Binder design against an AbrB family transcriptional regulator from Pandoraea

This site on a Pandoraea AbrB family transcriptional regulator poses a mixed chemical problem. A tryptophan and several aliphatic side chains lie where strands meet a helix, among charged residues and exposed backbone groups. A binder has to cover the nonpolar surface while giving the polar groups partners to replace the water they lose.

Target sequence: MMAVRSLSNTGDFMSSLKFVHRGCAVDIEIRARTMLWDITIEITPFDGVELITPFGPRKLKWPRTQEFAVLQNALVDEVCEAIDRRLVGG

Starting minibinder, 67 residues: SEEEEEEVSPEEFEELVEAFEQLLGPAAARRLREFARGNPYLRRYYMEKVRRMMEEYFPPALRRQFQ

Predicted complex (target, then binder):
């Protein structure tokens, strides 16, 4: 009796958030797994934007301790702050 | 308790180990495997401890991942 609801959405749930911050294209993907969020973050500077240290693709495995919206908002804040710290020449 | 009665599947345990290693380093992951060897309810115990830790130290713990 386990096929009655959209519980499979939890196992296959994926969210993609794309935005631009200070000349960097940001792509945050969050996939729900049983016990954690699988998070993939790519940050791509536009032409003329220089970072002190380039971001490589980042993969995080985060326990499902916060609701999705809380986690997503915190990720956006932390990514934006990380970009700010690494910009060359502003 | 109710949580101690539920077994942690091997797949769920590996998710926990993945998160532990990333968050706390390989030594912590090895300790988790050692303590949880052969005891699914101990795996659940450590999963709950990590969960409580991350709730208490969020967002600083998240910020650390972006250093």
């Amino acid at each position: 009796m386990m096929a009655v609801r959209s519980l499979s959405n939890t196992g296959d749930f994926m969210s993609s958030l794309k935005f631009v911050h200070r000349g960097c294209a940001v792509d945050i993907e969050i996939r729900a797994r049983t016990m954690l969020w699988d998070i993939t973050i790519e940050i791509t500077p536009f032409d003329g934007v220089e970072l002190i240290t380039p971001f490589g693709p980042r993969k995080l495995k985060w326990p499902r301790t916060q609701e999705f919206a809380v986690l997503q908002n915190a990720l956006v804040d932390e990514v934006c702050e990380a970009i700010d710290r690494r910009l060359v020449g502003g | 308790s109710e949580e101690e009665e539920e077994e942690v599947s091997p797949e769920e345990f590996e998710e926990l180990v993945e998160a532990f290693e990333q968050l706390l380093g390989p030594a912590a992951a090895r300790r988790l495997r050692e303590f949880a060897r052969g005891n699914p309810y101990l795996r659940r115990y450590y999963m709950e401890k990590v969960r409580r830790m991350m709730e208490e130290y969020f967002p600083p713990a998240l910020r650390r991942q972006f250093q």

The structures and outcomes described here are model-based predictions, and none has been tested experimentally. The binder's first helix lies against target residues R33 to L36 and the strand around K61. Its third helix crosses target W62 and reaches the helix carrying L75 and E78.

The first mutant changes M to F at position 54, in the binder's third helix. According to the prediction, it binds far better than the starting design. Methionine touches target W62, P63 and T65, while phenylalanine touches only W62 and P63. The gain therefore seems to come from quality of fit, with a flat, rigid ring suiting the tryptophan and proline rings. F54 is carried forward.

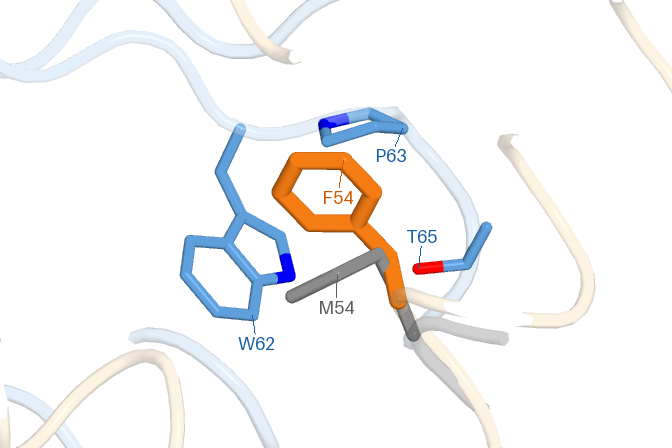
M to F at binder position 54, with the old side chain in gray, the new one in orange and target W62, P63 and T65 in blue. Dashes in these pictures mark polar contacts in a single prediction; the discussion ignores those that don't recur across predictions.

Changing E to R at position 55 and A to L at position 61 neither helps nor hurts computed binding. Position 55 still rests against target T65 and position 61 against target W62, so neither finds a new partner. The backbone of binder F66 loses a hydrogen bond to target R86. The pair is set aside.

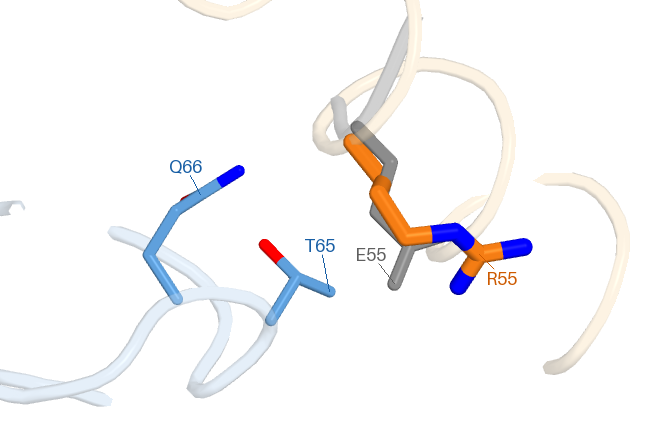
E to R at binder position 55, beside target T65 and Q66.

The mutant with E to Q at position 12 and F to Y at position 66 is expected to lose affinity. Glutamine keeps the contacts with target T34 and M35. Tyrosine stays on target I41 and V79 but trades L60, L75 and E78 for R58 and A82. Its hydroxyl may be unwelcome on this largely nonpolar patch, although the two changes cannot be judged separately. Neither is kept.

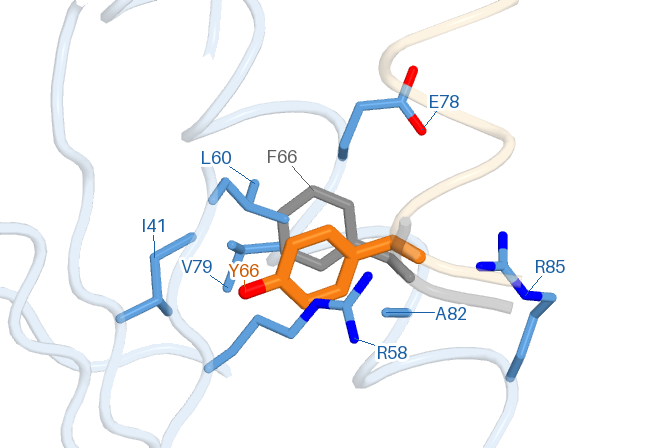
F to Y at binder position 66, among target I41, R58, L60, E78, V79, A82 and R85.

With M to A at position 47 and E to R at position 55, predicted affinity rises above that of the best design so far. Methionine only grazes target M35, alanine makes no lasting contact, and position 55 stays against target T65. These contacts do not explain the gain, and neither change is tested alone. Both are carried forward.

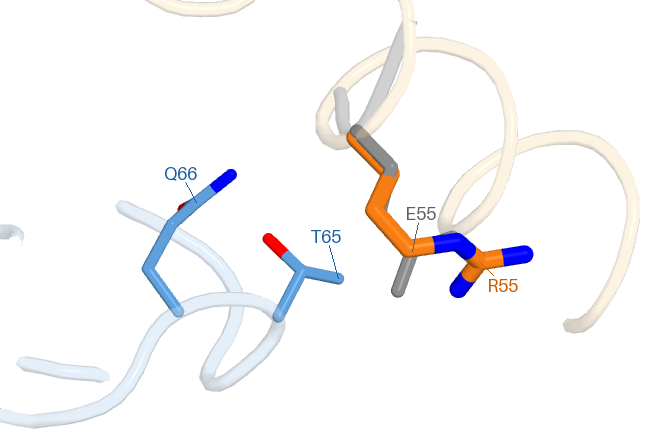
E to R at binder position 55, with target T65 and Q66.

Carrying R to Y at position 55 and R to P at position 63, the binder is predicted to attach far less firmly, and it cannot be placed reliably on the target. Beforehand, binder R55 touches target T65 and binder R63 forms a salt bridge with target E78. Proline has no charge to offer and tends to disrupt helices, which makes it a plausible cause, though tyrosine may contribute. Both are dropped.

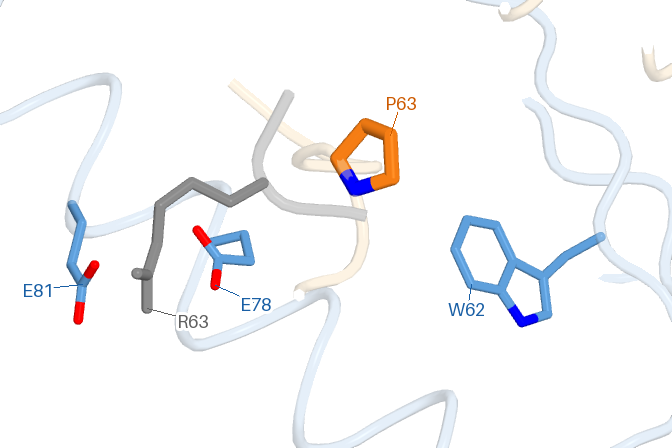
R to P at binder position 63, overlaid on the earlier design's pose near target W62, E78 and E81.

The next mutant changes P to I at position 59. Its modelled grip stays about the same. Proline brushes target E78, and isoleucine brushes both A74 and E78, apparently burying too little surface to matter by itself. The best design so far is unchanged.

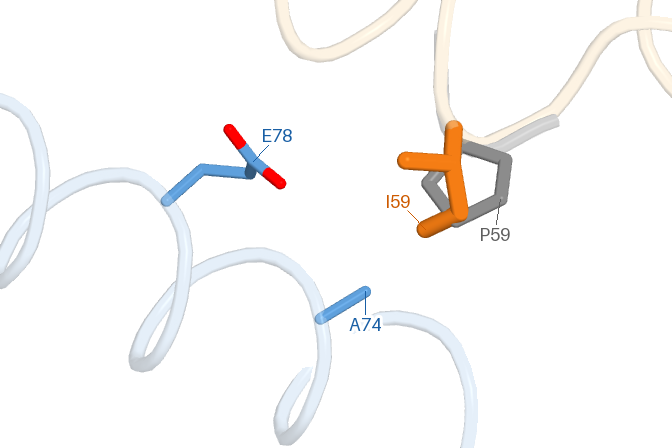
P to I at binder position 59, beside target A74 and E78.

Changing F to I at position 54 is predicted to make binding far worse. Isoleucine still touches target W62 and P63, and binder L23 gains a contact with that tryptophan. Hydrophobicity alone appears insufficient here, since a short, branched side chain cannot offer the broad face of a ring. F54 stays.

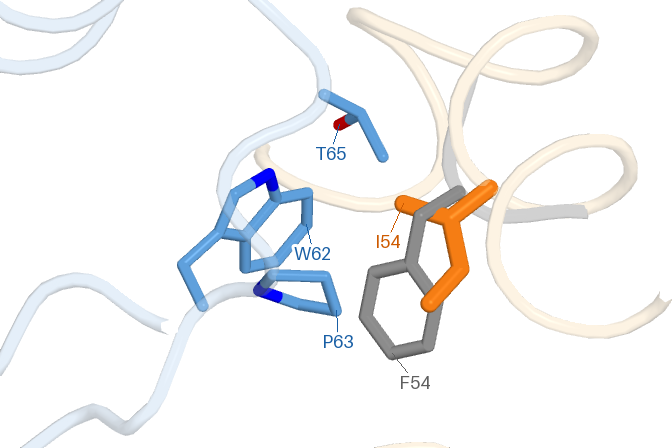
F to I at binder position 54, with target W62, P63 and T65.

Changing F to M at position 54 together with P to A at position 59 hurts computed binding. Methionine keeps target W62 and P63 as neighbors, while alanine loses the light touch on target E78. Binder F66 gains contacts, but binder E15 loses its salt bridge to target R33, and binder F58 and L62 lose target V70 and W62, respectively. The result fits a preference for a ring at position 54 without isolating it, and the mutant is dropped.

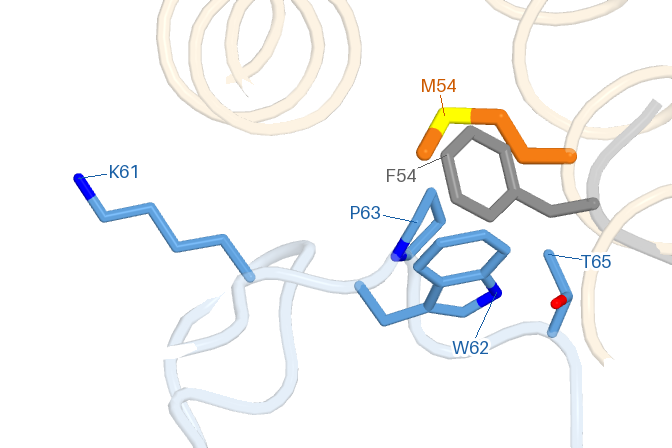
F to M at binder position 54, with target K61, W62, P63 and T65.

The mutant with E to D at position 15, in the first helix, is expected to lose affinity. Glutamate lies along target R33 to L36, pairing with R33 and hydrogen bonding to the backbone of T34 and M35. Aspartate retains only the salt bridge and the L36 contact. It has the same charge but is one methylene shorter, so reach to the loop backbone probably matters. E15 stays.

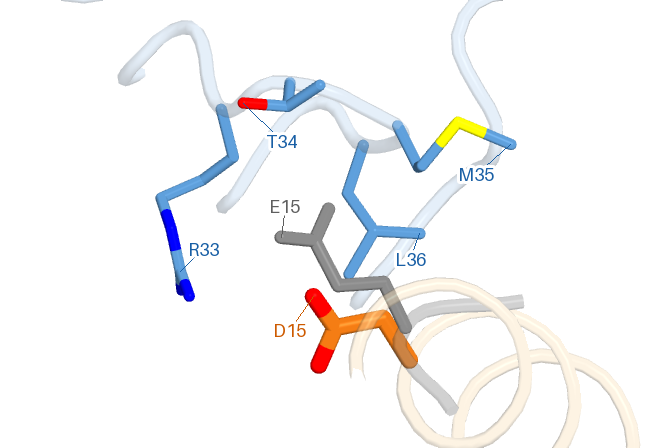
E to D at binder position 15, beside target R33, T34, M35 and L36.

With E to R at position 18 and L to K at position 62, predicted affinity sinks far below that of the best design so far, and no dependable bound structure emerges. Binder E18 normally pairs with target R33, while binder L62 sits among target W62, A74, L75 and E78. Arginine would face a like charge, and lysine would bring a charge into mostly nonpolar surroundings. Either could be responsible, and neither is kept.

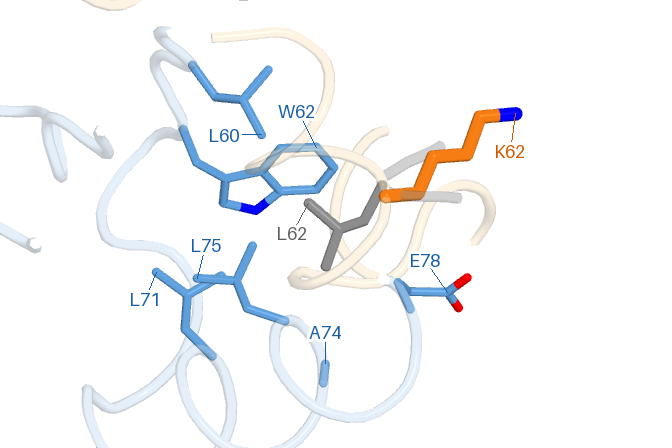
L to K at binder position 62, overlaid on the earlier design's pose among target L60, W62, L71, A74, L75 and E78.

Carrying E to W at position 18 and Q to L at position 22, the binder is predicted to attach far less firmly, with its position on the target left uncertain. Binder Q22 had hydrogen bonded to the backbone of target K59 and K61, which a leucine side chain cannot do. Tryptophan likewise cannot replace the salt bridge to target R33. Lost polar pairing is a likely explanation, and both changes are discarded.

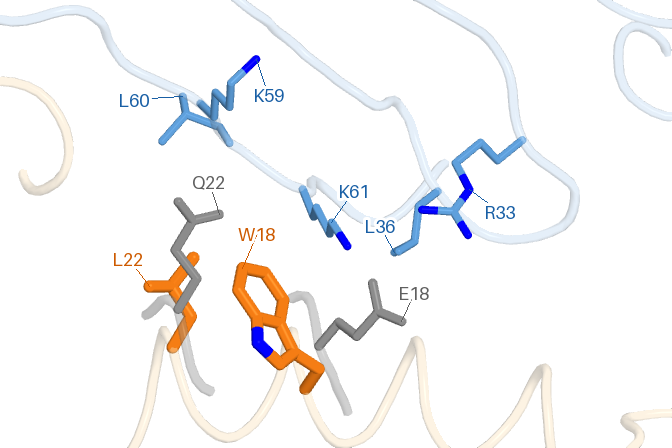
Q to L at binder position 22 and E to W at position 18, with target R33, L36, K59, L60 and K61.

Another mutant changes A to S at position 19 and M to E at position 53. Its modelled grip loosens greatly. Alanine fits against target K61 and P63, whereas serine hydrogen bonds to the K61 backbone while still touching P63. The binder shifts, so that its E12 gains hydrogen bonds to the target loop, while its E15 and Q22 lose theirs to target M35 and K59, respectively. Position 53 has no stable target contact in either form, but a charge there might disturb the binder's own packing. The cause is unresolved, and neither change is kept.

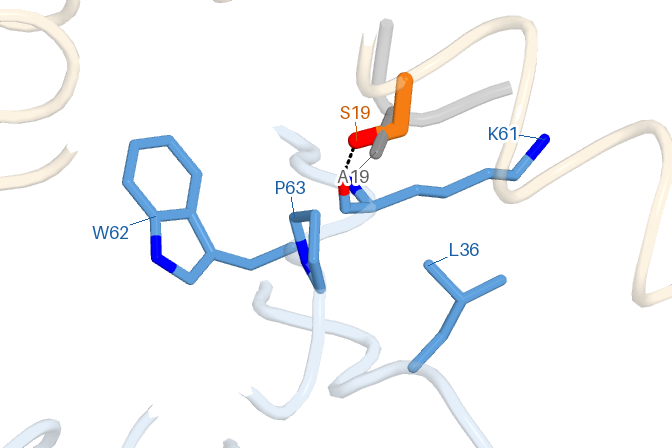
A to S at binder position 19, near target L36, K61, W62 and P63.

According to the prediction, the mutant with P to I at position 59 and A to L at position 61 binds better than the best design so far. Isoleucine again skims target A74 and E78, and leucine takes over alanine's contact with target W62, perhaps covering more of the ring. Isoleucine alone made little difference, so leucine seems to help in this setting. Its earlier pairing with R55 was neutral, however, and the benefit may need both changes. Both are carried forward.

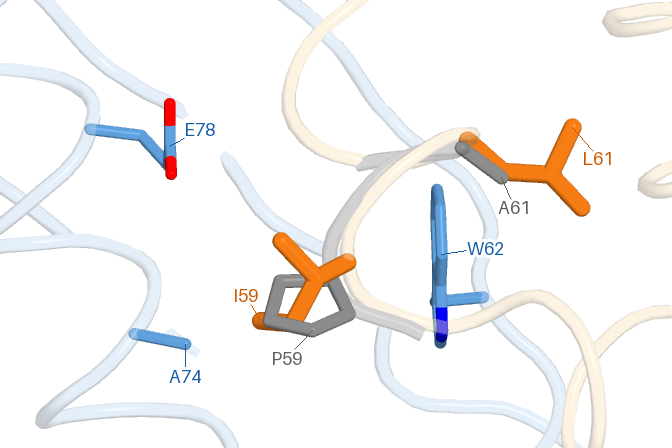
A to L at binder position 61 and P to I at position 59, with target W62, A74 and E78.

Changing R to F at position 51 neither helps nor hurts computed binding. Arginine touches target T65, and phenylalanine extends this to P63 and R64. Elsewhere, binder F66 gains a backbone hydrogen bond to target R86, and binder F58 loses target V70. Wider contact along this loop brings no evident net benefit, so R51 stays.

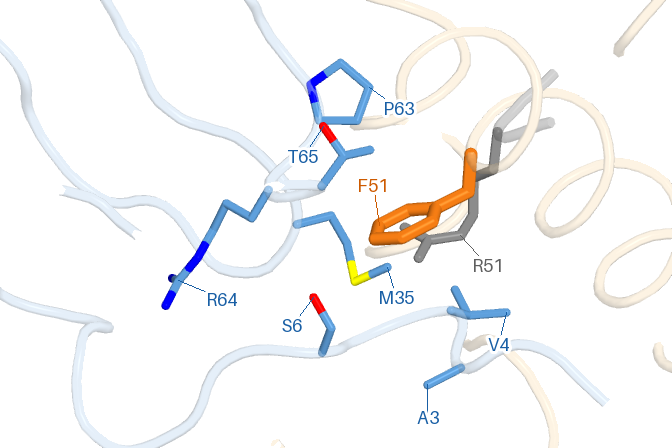
R to F at binder position 51, with target residues including M35, P63, R64 and T65.

The mutant with F to M at position 54 alone is expected to lose a great deal of affinity. Methionine still meets target W62 and P63, and new contacts from binder L23 to target W62 and binder F66 to target R86 do not compensate. This reverses the first change and supports the inference that a flexible chain fits here less well than a ring. F54 is retained.

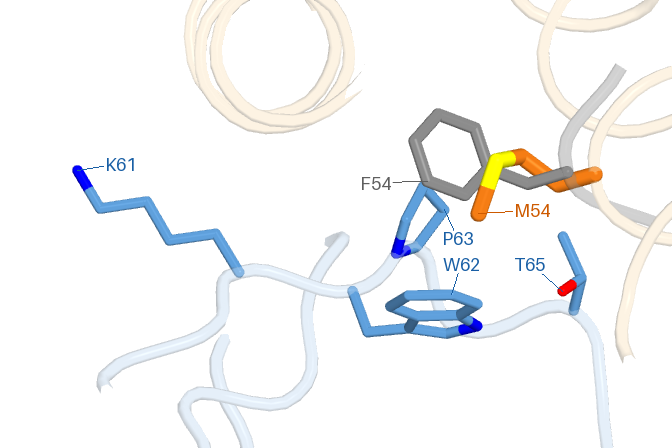
F to M at binder position 54, beside target K61, W62, P63 and T65.

Carrying L to R at position 61 and R to Q at position 63, the binder is predicted to attach less firmly. Arginine still lies on target W62, but glutamine reduces the salt bridge with target E78 to a hydrogen bond, and binder F58 loses target V70. Weaker charge pairing or a more polar cover for the tryptophan could each contribute. Neither change is kept.

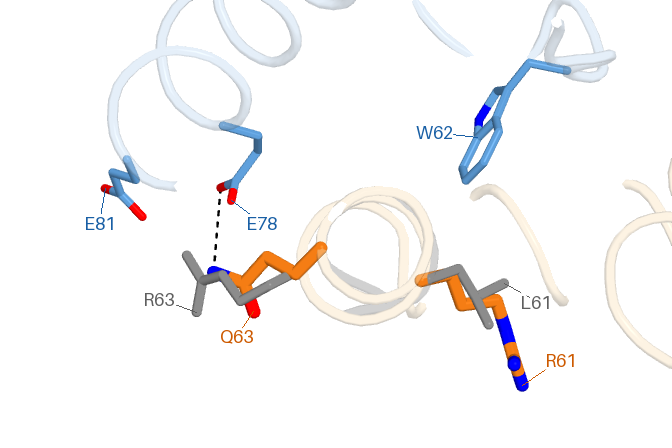
R to Q at binder position 63 and L to R at position 61, with target W62, E78 and E81.

With E to N at position 18 and F to Y at position 54, the binder is expected to attach about as firmly as the best design so far. Asparagine gives up salt bridges to target R33 and K61 and only grazes the lysine. Tyrosine keeps a ring against target W62 and P63, and its backbone hydrogen bonds to target Q66. Both changes may be tolerated, or a gain may offset a loss. Neither is adopted.

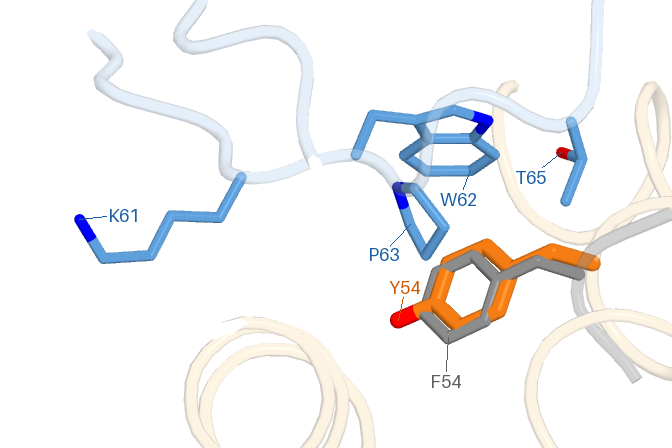
F to Y at binder position 54, with target K61, W62, P63 and T65.

The best design overall combines M to A at position 47, M to F at 54, E to R at 55, P to I at 59 and A to L at 61. It is predicted to bind far better than the start, and its interface is modelled with confidence.

Final sequence: SEEEEEEVSPEEFEELVEAFEQLLGPAAARRLREFARGNPYLRRYYAEKVRRMFREYFIPLLRRQFQ

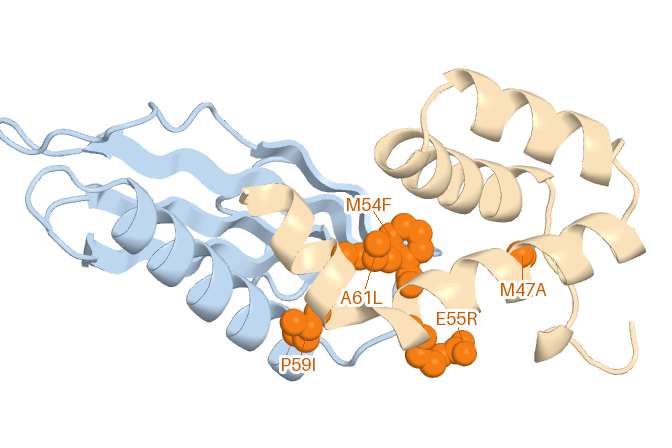
The final complex, with the target in pale blue, the binder in pale orange and side chains that differ from the start as orange spheres.

The predictions most clearly favor an aromatic ring at binder position 54, against target W62 and P63. Phenylalanine is best supported, tyrosine may serve, and methionine and isoleucine fall well short. Binder F58, L61, L62 and F66 extend the nonpolar cover over the tryptophan and the neighboring helix. Around them, the favored design has a glutamate at 15 long enough to reach the backbone of target T34 and M35, a small alanine at 19, a glutamine at 22 bonding to the target's strand, and an arginine at 63 paired with target E78. Positions 51 and 59 appear more permissive.

The predictions argue against shortening binder E15 or removing the ring at 54. With less certainty, because these changes came in pairs, they also disfavor positive charge at 18, 61 or 62, negative charge at 53, an added hydroxyl at 19 or 66, nonpolar replacements at 18 and 22, and proline or glutamine at 63.